Designing a minibinder against a DUF3303 domain-containing protein

The target is a DUF3303 domain-containing protein from a Verrucomicrobiales bacterium.

Target sequence: MLFQVTWQLHEGFNHDVIRHFAAMTPEEDEALMGDNLKLVGRWHDMVNGSGVAIFETDDIKAITAYAMGWNQFMDLDISPVVDDETGREIGRNLPAEEEVEG

Starting binder sequence: SRKERVAAEVARKREVMRTQRKQFRAAYKSGDKQLAKNALIMAITYGFSDDRAVIDRFMKQMKKATTLDELEDVLDAVVKEFNKQVKKALREA

Modelled complex:
Amino acid sequence: MLFQVTWQLHEGFNHDVIRHFAAMTPEEDEALMGDNLKLVGRWHDMVNGSGVAIFETDDIKAITAYAMGWNQFMDLDISPVVDDETGREIGRNLPAEEEVEG
Amino acid sequence: SRKERVAAEVARKREVMRTQRKQFRAAYKSGDKQLAKNALIMAITYGFSDDRAVIDRFMKQMKKATTLDELEDVLDAVVKEFNKQVKKALREA
Repeated sequence: MLFQVTWQLHEGFNHDVIRHFAAMTPEEDEALMGDNLKLVGRWHDMVNGSGVAIFETDDIKAITAYAMGWNQFMDLDISPVVDDETGREIGRNLPAEEEVEG
Repeated sequence: SRKERVAAEVARKREVMRTQRKQFRAAYKSGDKQLAKNALIMAITYGFSDDRAVIDRFMKQMKKATTLDELEDVLDAVVKEFNKQVKKALREA
């Protein structure tokens, strides 16, 4: 199951958190994620102190616990998302639009 | 001043350490090893952000720990080293 995470660093923490993340190795971040959370991709808006990531998990606790480790420093928004194949399948199965009668 | 900047940095690190110790205690009570490890990782990496050698040493100790009690022993050592480094930083500022 795919989850989108967006974040915005708290104003008072932006450089401190950036330095903290830079000091962490990828292996340390993976240890924080645990065995049940996979990072698909992450992109940083360094100028605004924000960004977006996609995670994969079958366990909502895993993404929630990871985000809770960071929410002292930033606001996070977690949303379930789907890939293109699933999005197309859902779109093909939408009910037909109701005809307007004259 | 430098003395004020160091004191502010120490205050932020102390707040993070306090928070992670509380999170660790909650994880310990619930028996949740991964949450305990999360709190410990945050305590190590934020607390010692300027000292890669100390981070590496405690991360290795954490990886060897297989029980909640062993993780707690690592946290106790982390807190001792953190208090030592804070005392030194405030004295030298």

All structures here are computer models, and every effect on binding is predicted from them, not measured.

The first mutant combines N38L and Y46S in the binder's second helix, where N38 rests against target L32 and Y46 against target H20 and F73. This variant is predicted to bind far less strongly, so the starting design remains the current lead. The mutant cannot be placed reliably on the target. Serine may be too small to stand in for the aromatic ring, but either substitution could be responsible.

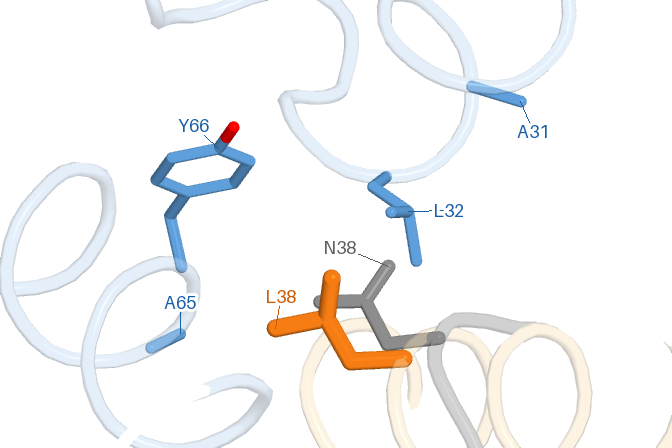
Binder N38L beside target A31, L32, A65 and Y66, with the old side chain gray, the new one orange and target residues blue. The close-ups each come from a single predicted structure, whose polar contacts are dashed; some don't hold up in repeat predictions, and the text doesn't count them.

R25K changes a first-helix arginine that has no steady contact with the target. The substitution is expected to leave the complex about as strong as before, and it is not kept. The lysine finds no lasting partner either and preserves the charge, which likely explains the result.

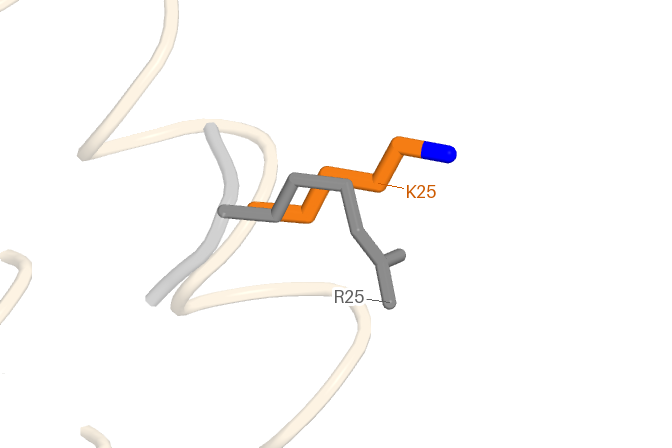
Binder R25K, with no target residue near enough to draw.

Binder A8, also in the first helix, likewise makes no consistent target contact. When it comes to A8G, predicted binding stays roughly where it was, and the current lead keeps its alanine. Glycine adds no contact, and its tendency to loosen helices seems to matter little here.

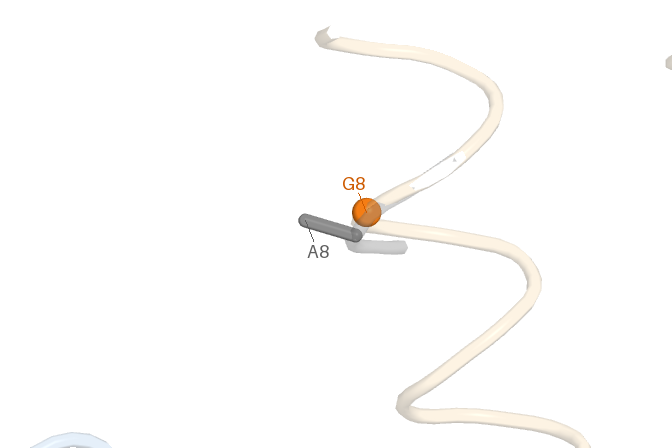
Binder A8G, with no target residue close enough to show.

V16I enlarges a first-helix valine that nestles against target Q72 and F73. With V16I introduced, the computed affinity falls, so valine stays. The isoleucine holds no steady contact, and binder T19 also loses its packing against target Q72. The extra carbon may fit poorly and ease this stretch of helix away.

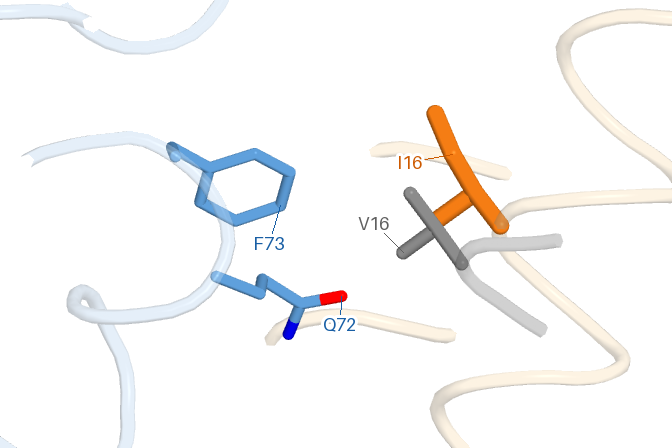
Binder V16I beside target Q72 and F73.

R52Y and I55P come together in the third helix. Binder R52 hydrogen-bonds to the backbone of target A23 and forms a salt bridge with target E28, which binder I55 only grazes. Swap in both and the binder is predicted to end up much weaker, so neither is kept. No convincing bound arrangement emerges. Losing the charge pair and putting proline inside a helix are both plausible causes.

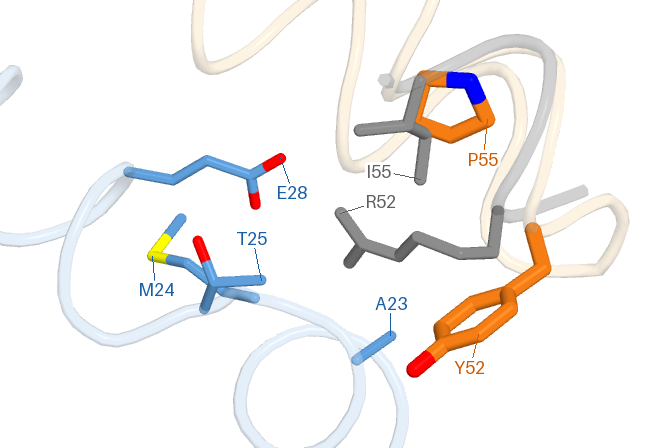
Binder R52Y and I55P near target A23, M24, T25 and E28.

The next mutant pairs T19E, at a first-helix threonine touching target Q72, with Y46R, at the tyrosine lying against target H20 and F73. It is predicted to bind much less strongly and is set aside. Its position on the target is uncertain. Both substitutions put charge where neutral side chains were packed, which may be costly, though their effects cannot be separated.

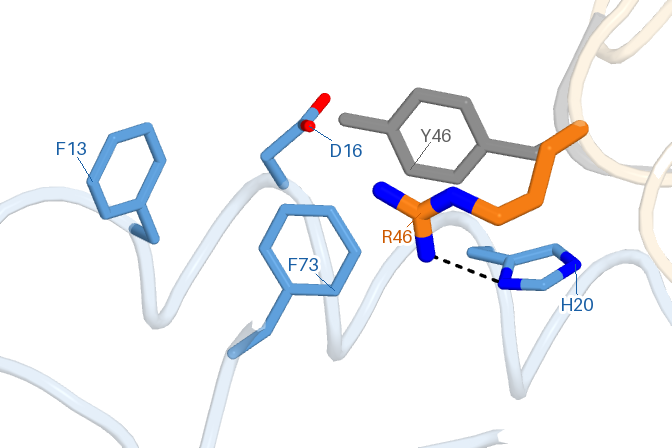
Binder Y46R among target F13, D16, H20 and F73.

Q20K alters a first-helix glutamine that just brushes target Q72, while V79G alters a fourth-helix valine with no steady target contact. The pair is expected to strengthen the complex, and this mutant becomes the current lead. Binder K20 hydrogen-bonds to target Q72 and the backbone of target G69, whereas binder G79 engages nothing on the target. The lysine's reach and donor group offer the likelier explanation, although it is not tested alone.

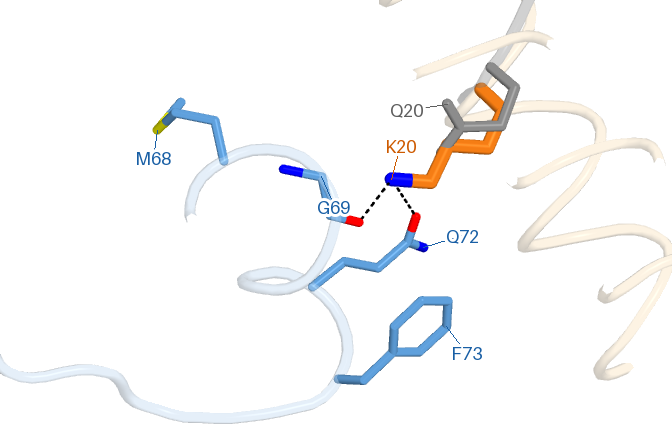
Binder Q20K beside target M68, G69, Q72 and F73.

Binder M42 projects from the second helix into a cluster of target H20, L32, W70 and F73. With M42D, modelled binding gets far worse, and methionine is retained. The mutant has no dependable docked structure. A short, charged aspartate presumably cannot fill this largely hydrophobic site and pays heavily for shedding its water.

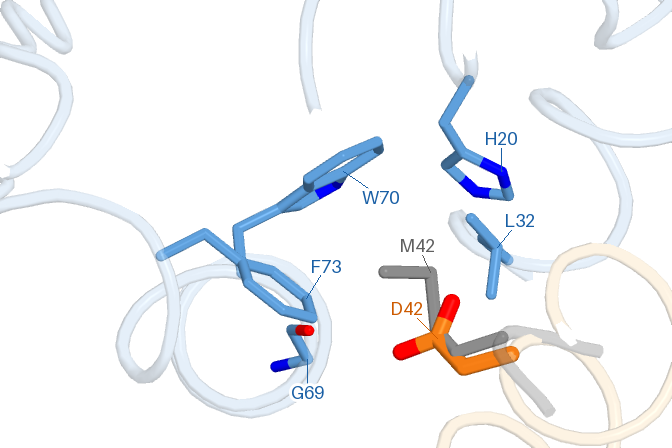
Binder M42D among target H20, L32, G69, W70 and F73.

I41Y replaces the neighbouring isoleucine, which lies against target A31 and L32. With tyrosine introduced, predicted affinity drops sharply, and the current lead stands. The ring touches the same residues, but binder D32 loses its salt bridge to target K61, and binder Q34 its hydrogen bond to the backbone of target A31. Binder M42 also trades target H20 for G69. The added bulk seems to shift how the binder sits.

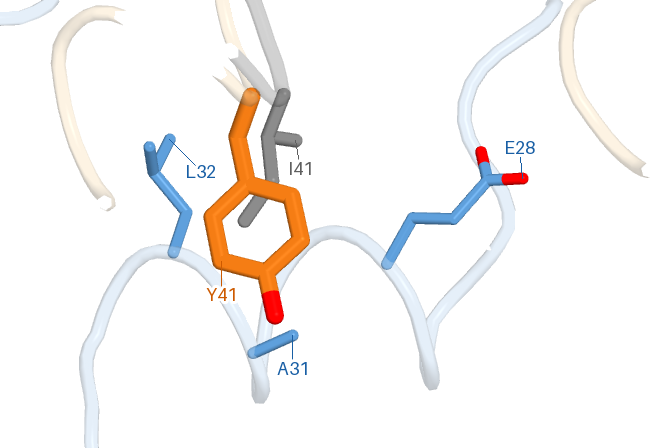
Binder I41Y beside target E28, A31 and L32.

I55V trims the third-helix isoleucine that grazes target E28. Swap in valine and the design ends up a stronger predicted binder, becoming the current lead with Q20K and V79G still in place. The valine makes the same glancing contact, so the contacts do not explain the gain.

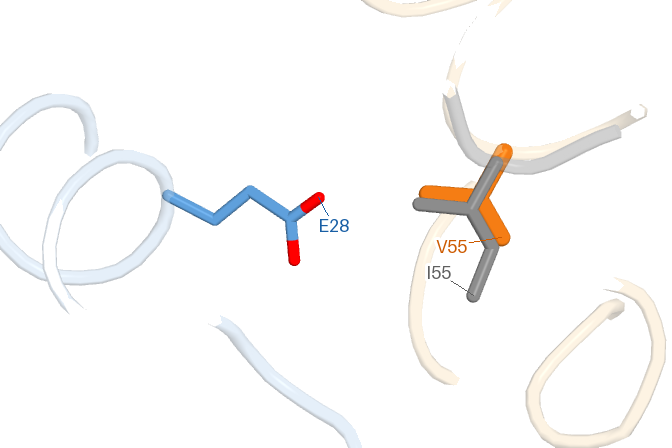
Binder I55V near target E28.

R12I and K20R both fall in the first helix. Binder R12 leans on target D16 and forms a salt bridge with it, while binder K20 hydrogen-bonds to target G69 and Q72. This variant is predicted to bind less strongly and is dropped. Binder R20 keeps the lysine's bonds, but I12 touches target F13 instead of D16. Elsewhere, binder T19 gains a hydrogen bond to target Q72, and binder M42 reaches target G69. The cost could lie in leaving target D16 or in accommodating the larger arginine.

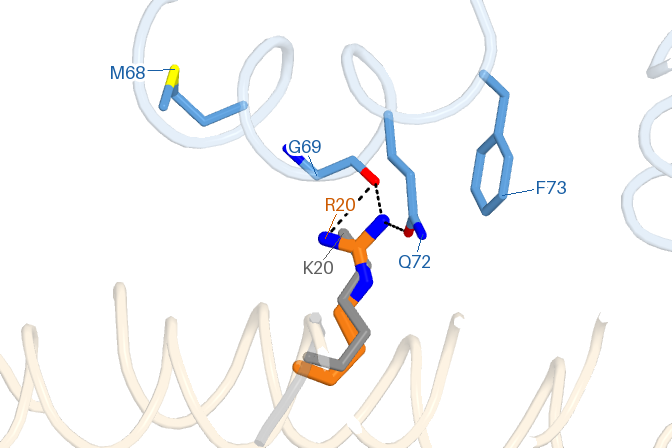
Binder K20R beside target M68, G69, Q72 and F73.

K20Q returns the lysine bonded to target G69 and Q72 to glutamine, alongside K84R at a fourth-helix position with no lasting target contact. Together they are expected to weaken the complex, so neither is carried forward. Binder Q20 only skims target Q72, and binder R84 finds no target partner. Binder T19 loses its packing on target Q72, while binder L35 and N38 lose contacts with target A65. This supports a role for lysine at position 20, though K84R could contribute.

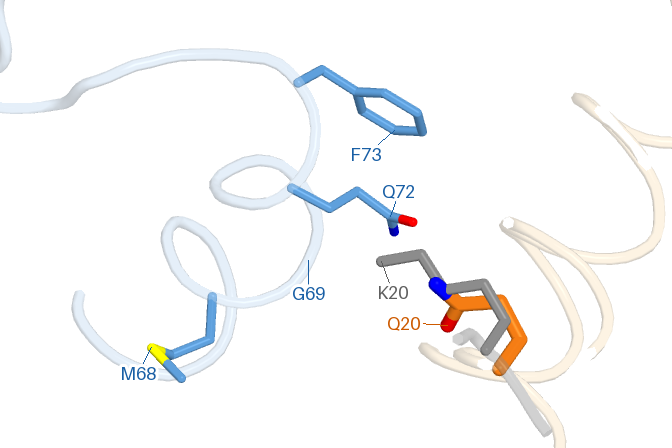
Binder K20Q beside target M68, G69, Q72 and F73.

Binder M59, in the third helix, lies against target E28. When it comes to M59A, computed binding gets much worse, and methionine stays. Alanine has no steady target contact, and binder T19 switches from packing against target Q72 to hydrogen-bonding with it. The long methionine probably covers the carbon stem of the glutamate, since even charged residues offer nonpolar surface.

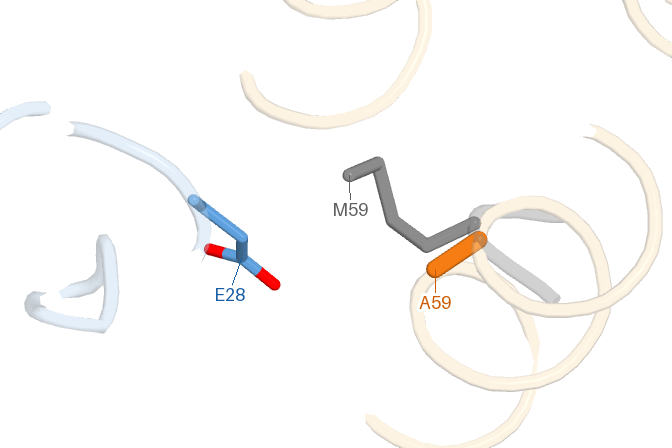
Binder M59A near target E28.

S49M lengthens a serine in the loop after the second helix, where it scarcely reaches target A23. With S49M introduced, predicted affinity rises, and the mutant becomes the current lead. The methionine settles against target R19 and H20. Binder V16 also gains packing against target F13 and Q72, and binder Y46 against target D16. A flexible, nonpolar side chain likely fills unused space and helps seat the rest of the interface.

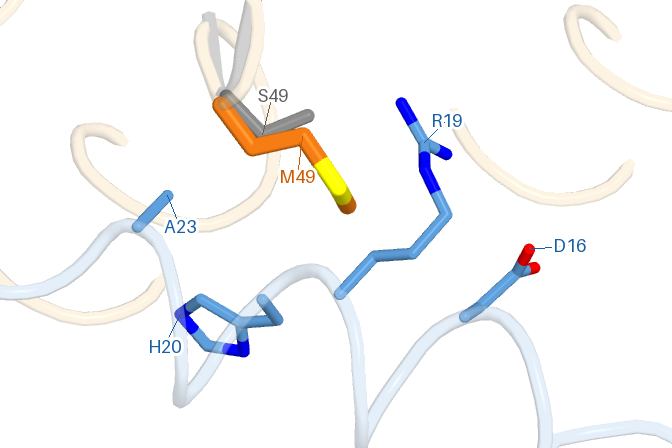
Binder S49M beside target D16, R19, H20 and A23.

V16L and D50G change the first-helix valine touching target F13, Q72 and F73 and a loop aspartate that forms a salt bridge with target R19. Swap in both and the binder is predicted to end up weaker, leaving the current lead in place. Leucine keeps only target F73, and glycine has no steady contact. Binder M42 and Y46 lose target F73, and binder R12 no longer packs against target D16. Crowding at position 16 would agree with V16I, but the missing salt bridge may matter too.

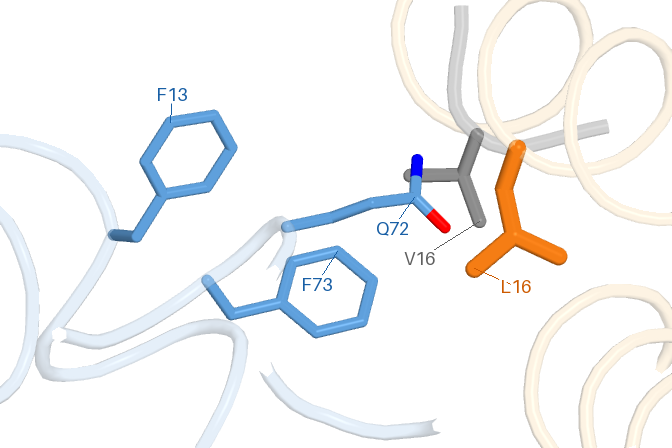
Binder V16L beside target F13, Q72 and F73.

R12S shortens the first-helix arginine that rests on target D16 and pairs with its charge. The R12S variant is predicted to bind about as strongly and is not adopted. Serine hydrogen-bonds to target D16, while binder Y46 loses its own bond to that residue and binder V16 loses target F13 and Q72. The new bond may compensate, suggesting that a polar partner can serve here without a salt bridge.

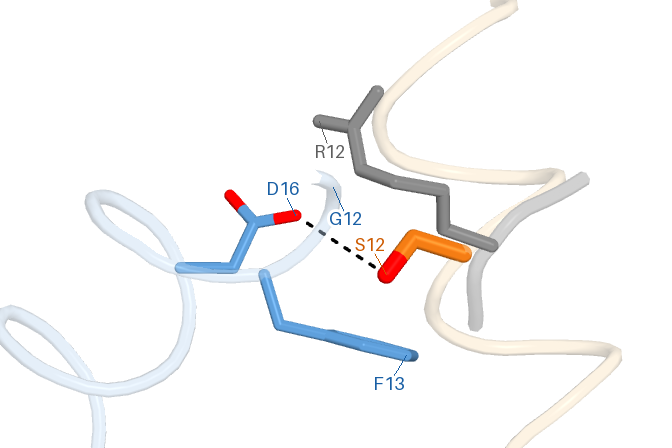
Binder R12S near target G12, F13 and D16.

Q34F replaces the second-helix glutamine that hydrogen-bonds to the backbone of target A31. It is expected to leave the strength of the complex about unchanged, so glutamine remains. The phenylalanine lies against target M33, G34 and A65, and binder E9 gains a salt bridge to target R19. These contacts seem to roughly balance the lost hydrogen bond.

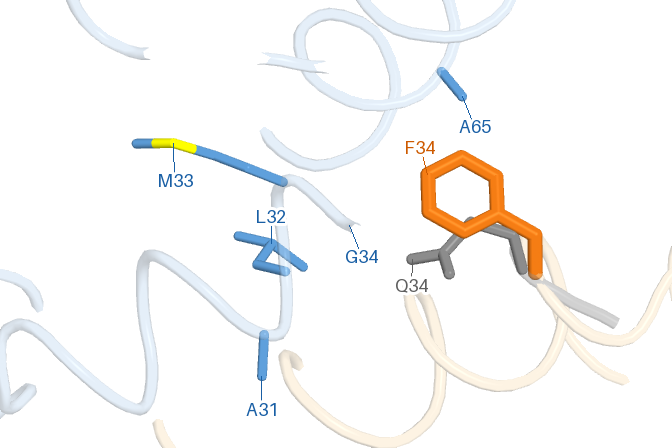
Binder Q34F beside target A31, L32, M33, G34 and A65.

Binder Y46 now sits against target D16, H20 and F73, hydrogen-bonding to D16 through its side chain and to H20 through its backbone. With Y46M, modelled binding gets worse, and tyrosine is kept. Methionine preserves the contacts with target H20 and F73 but not D16, and binder V16 loses target F13 and Q72. Tyrosine likely suits this spot because it offers both a ring for packing and a hydroxyl for the aspartate.

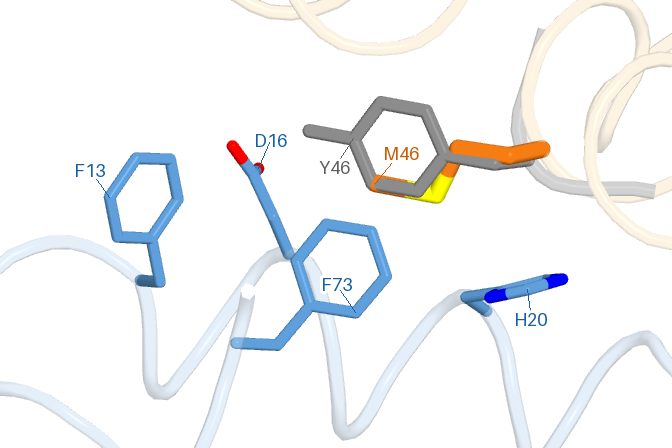
Binder Y46M among target F13, D16, H20 and F73.

The best design overall carries Q20K, S49M, I55V and V79G. Its interface is modelled with confidence, and it is predicted to bind far better than the starting design.

Final binder sequence: SRKERVAAEVARKREVMRTKRKQFRAAYKSGDKQLAKNALIMAITYGFMDDRAVVDRFMKQMKKATTLDELEDVLDAVGKEFNKQVKKALREA

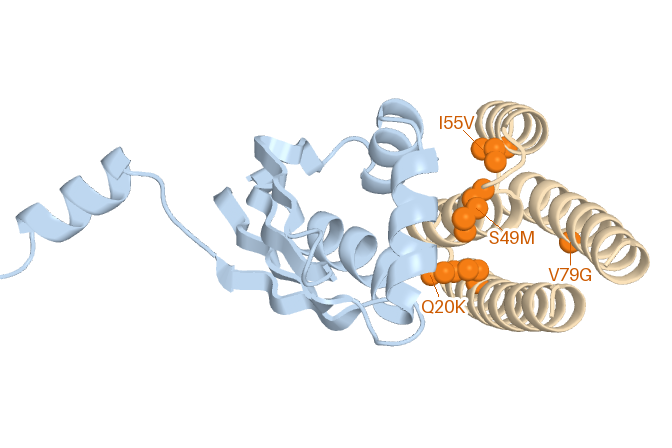
The whole final complex, with the target pale blue, the binder pale orange and side chains that differ from the start as orange spheres.

Against this target, the predictions favor a closely fitted nonpolar center on the binder: methionine at 42 for target H20, L32, W70 and F73, isoleucine at 41 for target A31 and L32, and valine at 16 for target F13, Q72 and F73. They also favor tyrosine at 46, reaching target D16, and methionines at 49 and 59, lying along target R19 and E28 respectively. Valine is preferred to isoleucine at 55, for no evident reason.

Around that center, the predictions favor lysine at binder position 20 for the backbone of target G69, arginine at 52 for target E28, and aspartate at 50 for target R19, though the evidence for each comes from paired substitutions. Binder positions 8, 12, 25 and 34 each tolerate at least one alternative. The changes to avoid are aspartate at 42, extra bulk at 16 or 41, a short side chain at 59, loss of the tyrosine at 46 and, probably, proline within the third helix.